# Minibinder variants against the anti-sigma F factor antagonist

A serine marks this binding site on the anti-sigma F factor antagonist of Bacillus subtilis, a sporulation regulator that is switched off when that serine is phosphorylated. Beside it lies a mostly helical surface of glycines and hydrophobic side chains, interspersed with lysines and arginines.

Target sequence: SLGIDMNVKESVLCIRLTGELDHHTAETLKQKVTQSLEKDDIRHIVLNLEDLSFMDSSGLGVILGRYKQIKQIGGEMVVCAISPAVKRLFDMSGLFKIIRFEQSEQQALLTLGVAS

The starting design, a three-helix minibinder of 77 residues: SLENRRAVKRLGKQLKKLKKLERQYKKAGGKSPILAAKIATISNKIQTNFFGIFPRSNNEDAPDIQAAIALLEKAIQ

A model of the two together, with the target as the first chain:
Amino acid sequence: SLGIDMNVKESVLCIRLTGELDHHTAETLKQKVTQSLEKDDIRHIVLNLEDLSFMDSSGLGVILGRYKQIKQIGGEMVVCAISPAVKRLFDMSGLFKIIRFEQSEQQALLTLGVAS
Amino acid sequence: SLENRRAVKRLGKQLKKLKKLERQYKKAGGKSPILAAKIATISNKIQTNFFGIFPRSNNEDAPDIQAAIALLEKAIQ
Repeated sequence: SLGIDMNVKESVLCIRLTGELDHHTAETLKQKVTQSLEKDDIRHIVLNLEDLSFMDSSGLGVILGRYKQIKQIGGEMVVCAISPAVKRLFDMSGLFKIIRFEQSEQQALLTLGVAS
Repeated sequence: SLENRRAVKRLGKQLKKLKKLERQYKKAGGKSPILAAKIATISNKIQTNFFGIFPRSNNEDAPDIQAAIALLEKAIQ
């Protein structure tokens, strides 16, 4: 199962995931983020993976798709608090070259110019 | 696209080579500078190749990007 908590702060969509991001749950995340990007004034995404216990190739695909969406409108995606397994997947794909990583959500927001 | 299909095939070969080098590195006690350098080189080639596939794909559902991601997932086993 996947828990999704989304909050908008100063045009940044802050997403916190809990549980598993896999082929059963990935479409739900895709739909919720796409809807938010269409309905709200969003410029950047912060994706907090601190409580994500599992991610597979379906999850990586959804993250890549949302990265493309945000880049098309000139924004940035920042991911924070990743596990070693998720880090290895991002490392092997080269995603660290295009997606910024921070240790915490607070640091991710500071990187995007959001006052705390 | 034909460009992405070639890149996926190449990615598969690169990942097999990486797994072989990692096994050799472990057998050498994780201390071989030569093997570490070879691992770093192939890892960078994998990243460059994969990163090229993603921009050429229409979206994350495209068969080529799905195949590339599946290869990466298998390699981290």

All structures and binding effects described here come from computation, and none from measurement. Each design makes one swap in the binder and is compared with the parent, meaning the best design up to that point.

Design 1. With p.Pro55Met in helix 2, the design scores far above the starting sequence and becomes the parent. The starting binder cannot be placed reliably on the target, so there are no earlier contacts to compare. Met55 now rests against target Lys68. Proline lacks a backbone amide hydrogen and tends to disrupt helices, so the gain may owe as much to a better-formed helix 2 as to the methionine's own contact.

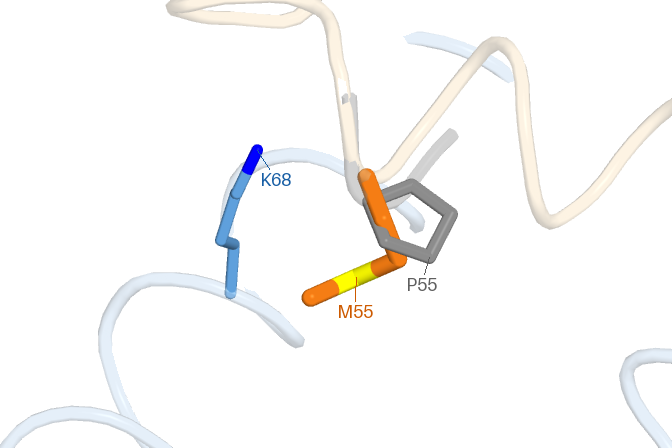
The p.Pro55Met swap beside target Lys68, with the old side chain in gray, the new one in orange and the target in blue. The close-ups each come from a single predicted structure, whose polar contacts are dashed; some don't hold up in repeat predictions, and the text doesn't count them.

Design 2. The swap p.Phe51Leu, also in helix 2, gives a far better predicted binder and is carried forward. Phe51 touches only target Ile98, whereas Leu51 lies against Gly94, Lys97 and Ile98. Binder Gln47 also gains contact with target Ser93 and Lys97, and binder Met55 with target Tyr67. The smaller leucine probably fits the surface around the glycine better than a rigid ring does, letting the helix settle closer.

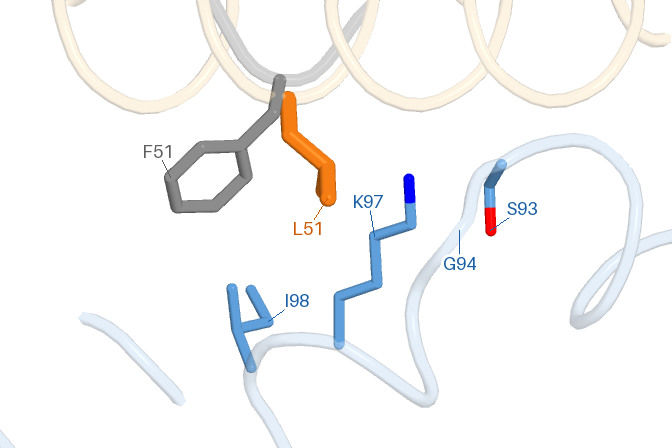
The p.Phe51Leu swap with target Ser93, Gly94, Lys97 and Ile98.

Design 3. In helix 1, p.Gly12Glu scores below the parent and is dropped. Neither residue keeps a steady contact with the target. Elsewhere, binder Glu22 loses its salt bridge to target Arg88, and binder Phe54 and Glu73 lose their packing against target Tyr67 and Ser57, respectively. Binder Gln47 and Phe50 pick up target Asp91 and Leu60. The cost appears to be indirect, and no contact at position 12 explains it.

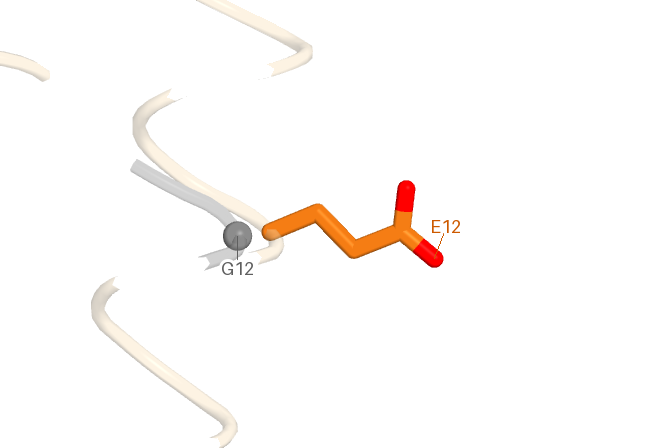
The p.Gly12Glu swap, with no target residue near enough to be drawn.

Design 4. The swap p.Ile76Leu in helix 3 scores about level with the parent, which keeps its isoleucine. Both side chains sit against target Arg88, Leu89 and Met92, suggesting that this patch accepts either branching pattern in an aliphatic residue of this size. The salt bridge from binder Glu22 to target Arg88 disappears here too, without an evident penalty.

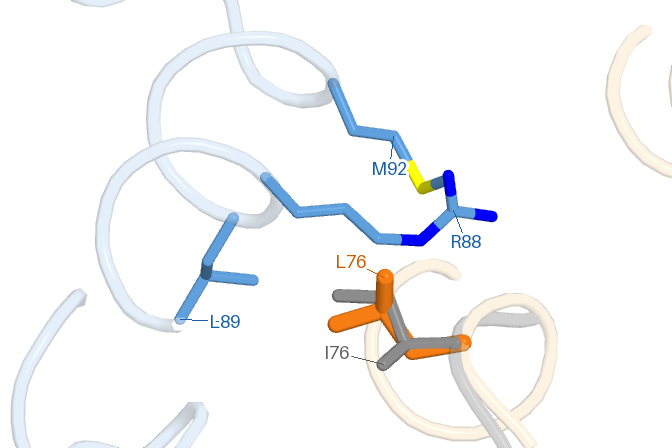
The p.Ile76Leu swap with target Arg88, Leu89 and Met92.

Design 5. A poorer predicted binder results from p.Ser57Asn, in the binder loop after helix 2, so the serine stays. Both residues make a backbone hydrogen bond to target Lys68. The losses fall just upstream, where binder Phe54 and Met55 both leave target Tyr67, and Met55 also leaves target Ile98. Serine may suit the turn out of the helix better, helping to hold these hydrophobic neighbours in place.

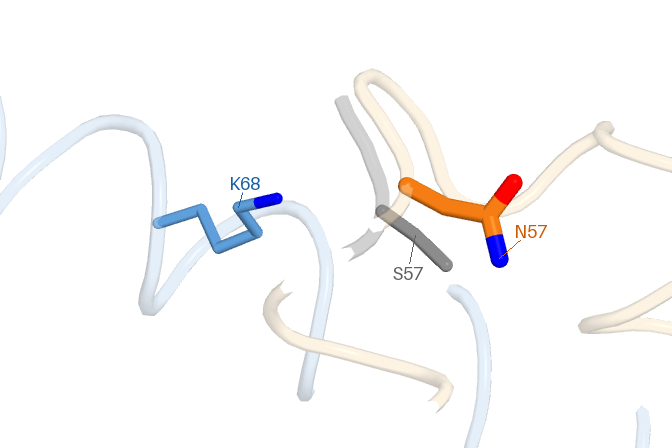
The binder's p.Ser57Asn swap beside target Lys68.

Design 6. Further along the loop, p.Glu60Asp scores below the parent and is not kept. Binder Glu60 forms salt bridges with target Lys30 and Arg66 while lying across Gly61 and Gly65. Aspartate retains the salt bridges but no longer covers Gly61. The binder also loses the links from Glu22, Asn44 and Met55 to target Arg88, Lys97 and Ile98, respectively. Charge alone seems insufficient: with one methylene less, the acid may reach its partners only by shifting the rest of the binder.

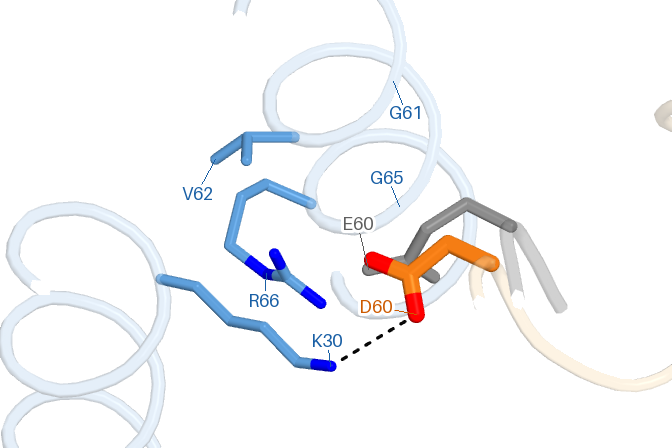
The p.Glu60Asp swap with target Lys30, Gly61, Val62, Gly65 and Arg66.

Design 7. Predicted binding is essentially unchanged by p.Ile69Thr in helix 3, and the parent stands. Ile69 touches target Ser57, and Thr69 touches both Ser57 and Leu60. Binder Glu73 gains contact with target Asp56 and a hydrogen bond to the backbone of target Ser57. Meanwhile, binder Met55 slips off target Tyr67 and Ile98, and binder Glu60 off target Gly65. These gains and losses plausibly cancel.

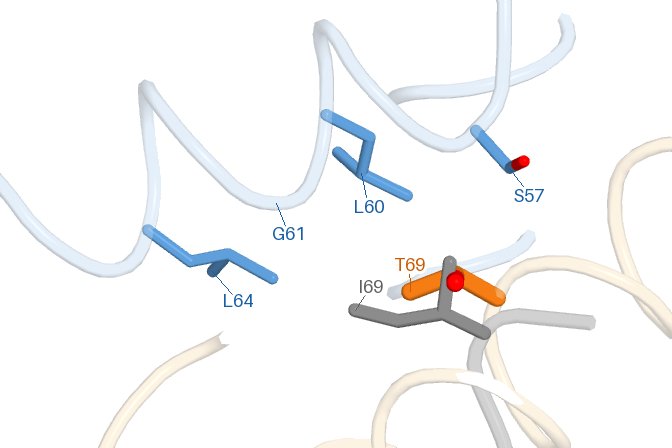
The p.Ile69Thr swap with target Ser57, Leu60, Gly61 and Leu64.

Design 8. The helix 2 swap p.Phe54Leu makes a poorer predicted binder and is set aside. The phenylalanine spans target Leu64, Tyr67, Lys68 and Ile98. Leucine keeps Leu64 and Lys68, including the backbone hydrogen bond to the lysine, but misses Tyr67 and Ile98. Binder Asn44 also loses its hydrogen bond to target Lys97, and new contacts from helix 3 do not make up the difference. This broad patch seems to need the reach and flat face of the ring.

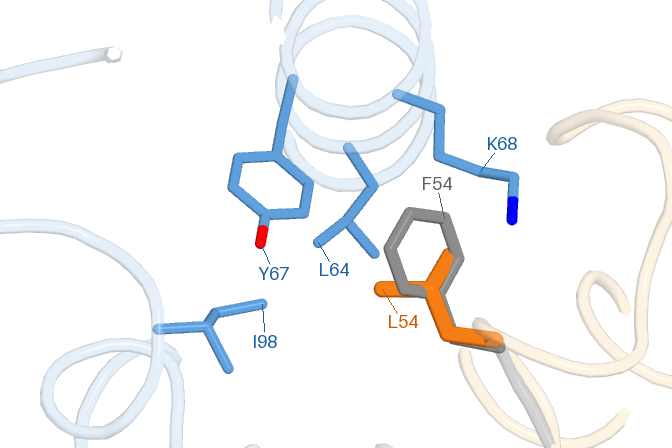
The p.Phe54Leu swap with target Leu64, Tyr67, Lys68 and Ile98.

Design 9. With p.Leu15Tyr in helix 1, the design roughly ties with the parent and does not replace it. Leu15 only grazes target Met92, while tyrosine presses against it and hydrogen-bonds to its backbone. Among other shifts, binder Lys19 comes close to the similarly charged target Arg88, and binder Gln47 and Leu72 lose contact with target Ser93. The added hydrogen bond may be offset by the cost of accommodating the larger side chain.

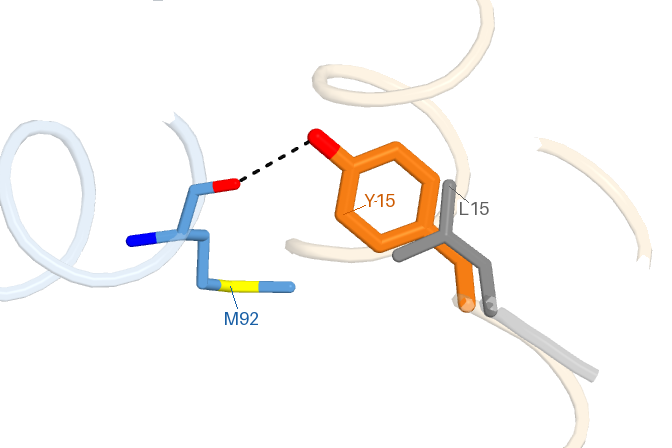
The p.Leu15Tyr swap beside target Met92.

Design 10. The swap p.Ala28Gln, later in helix 1, scores much like the parent and is not carried forward. Neither residue has a lasting contact with the target, which fits the neutral result. Binder residue Ile69 gains target Leu60, while binder Met55 loses target Tyr67 and Ile98. Those methionine contacts can evidently lapse without a clear change in predicted binding.

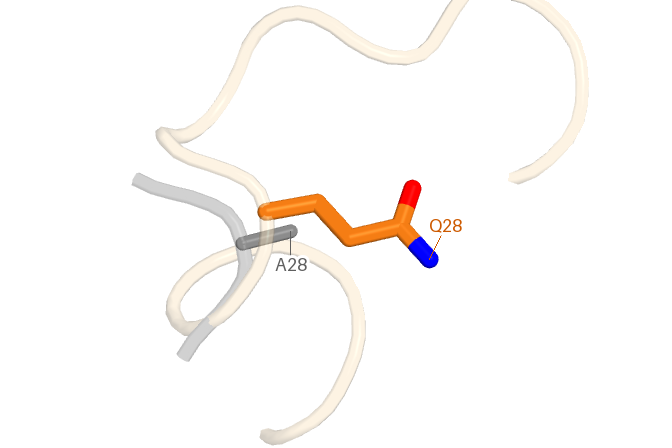
The p.Ala28Gln swap, with no target residue close enough to show.

Design 11. In helix 3, p.Ile76Tyr falls below the parent, and isoleucine is retained. Tyrosine still meets target Arg88 and Met92 and adds a hydrogen bond to the backbone of Ala85, but it gives up Leu89. Both isoleucine and leucine reach that residue and score alike. Compact hydrophobic packing therefore seems to be worth more here than a polar bond at the tip of a bulky ring.

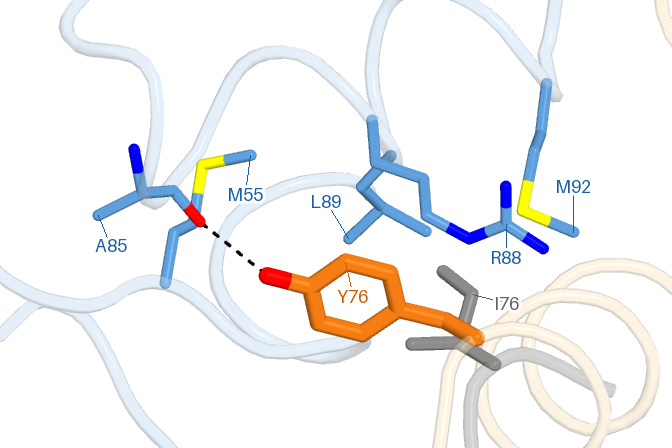
The p.Ile76Tyr swap with target Met55, Ala85, Arg88, Leu89 and Met92.

Design 12. The swap p.Phe54Ile yields a far poorer predicted binder, so the parent is unchanged. Of the ring's packing partners, target Leu64, Tyr67, Lys68 and Ile98, isoleucine keeps only Leu64, although the backbone hydrogen bond to Lys68 survives. Binder Met55 also leaves target Ile98, and binder Glu60 lifts off target Gly61 and Gly65. Predicted binding declines from phenylalanine to leucine to isoleucine as coverage shrinks, which suggests that filling this patch matters and that branching next to the backbone fills it badly.

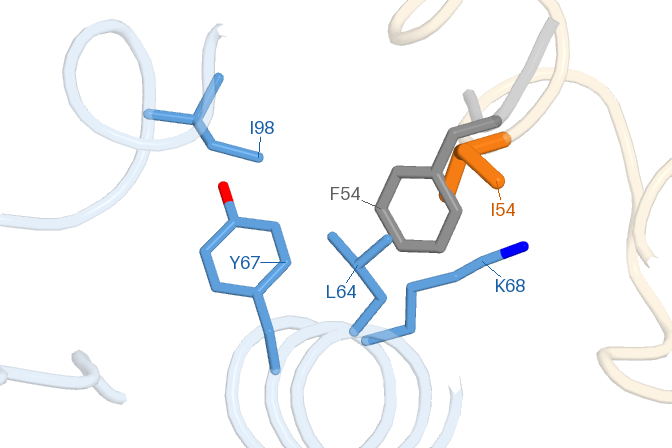
The p.Phe54Ile swap with target Leu64, Tyr67, Lys68 and Ile98.

Design 13. With p.Ile69Leu in helix 3, the design is a better predicted binder and becomes the parent. Where isoleucine touches only target Ser57, leucine extends over Ser57, Leu60 and Gly61 and makes a backbone hydrogen bond to the serine. Binder Glu73 gains a hydrogen bond to that serine's backbone. Threonine at position 69 brings some of these gains but sheds other contacts, as leucine does not. Unlike isoleucine and threonine, leucine branches farther from the backbone, which may let it cover this shallow surface without displacing the binder.

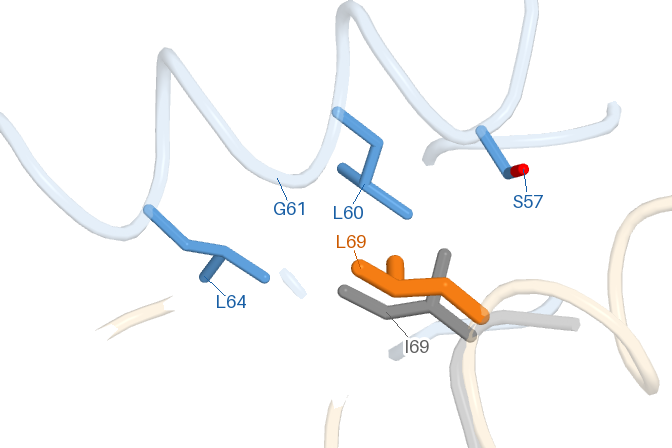
The p.Ile69Leu swap with target Ser57, Leu60, Gly61 and Leu64.

Design 14. One helical turn along, p.Glu73Asp scores on a par with the parent, which keeps its glutamate. Either acid touches target Ser57, hydrogen-bonds to its backbone and sits near the negative charge of target Asp56. Aspartate adds a hydrogen bond to the serine's side chain, while binder Leu72 loses target Ser93. Acid length appears to matter less here than at binder position 60.

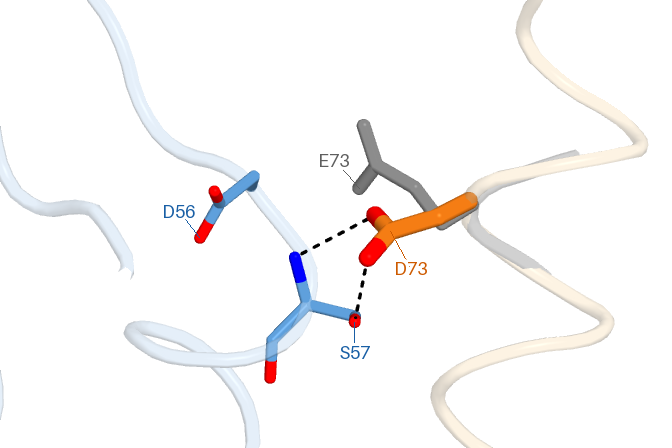
The p.Glu73Asp swap with target Asp56 and Ser57.

The best design overall is design 13, p.Phe51Leu + p.Pro55Met + p.Ile69Leu. It scores far above the starting design, and its interface is predicted with confidence.

Its sequence: SLENRRAVKRLGKQLKKLKKLERQYKKAGGKSPILAAKIATISNKIQTNFLGIFMRSNNEDAPDIQAALALLEKAIQ

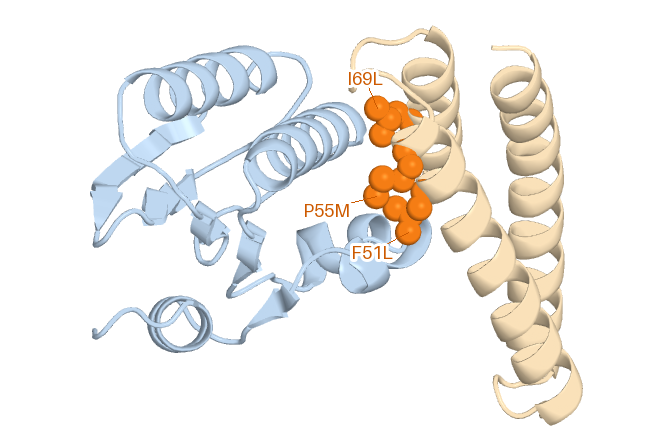
The whole final complex, with the target in pale blue, the binder in pale orange and the side chains that differ from the start as orange spheres.

The predictions favor a closely fitted hydrophobic face on binder helix 2. That means leucine at position 51 against target Gly94, Lys97 and Ile98, phenylalanine at 54 across target Leu64, Tyr67 and Lys68, and methionine at 55 beside target Tyr67 and Ile98. On helix 3 they favor leucine at 69, over target Ser57, Leu60 and Gly61, and isoleucine or leucine at 76, within reach of target Leu89. Binder Asn44, Gln47, Phe50 and Leu72 also line the modelled interface, but no swap tests them.

In the binder loop, the predictions favor serine at 57 and the full length of glutamate at 60, which pairs with target Lys30 and Arg66. Either acid serves at binder position 73, and none of the helix 1 swaps improves predicted binding. The binder residues to avoid, on these computations, are proline at 55, the aromatic rings tried at 51 and 76, leucine and especially isoleucine at 54, asparagine at 57, aspartate at 60 and glutamate at 12.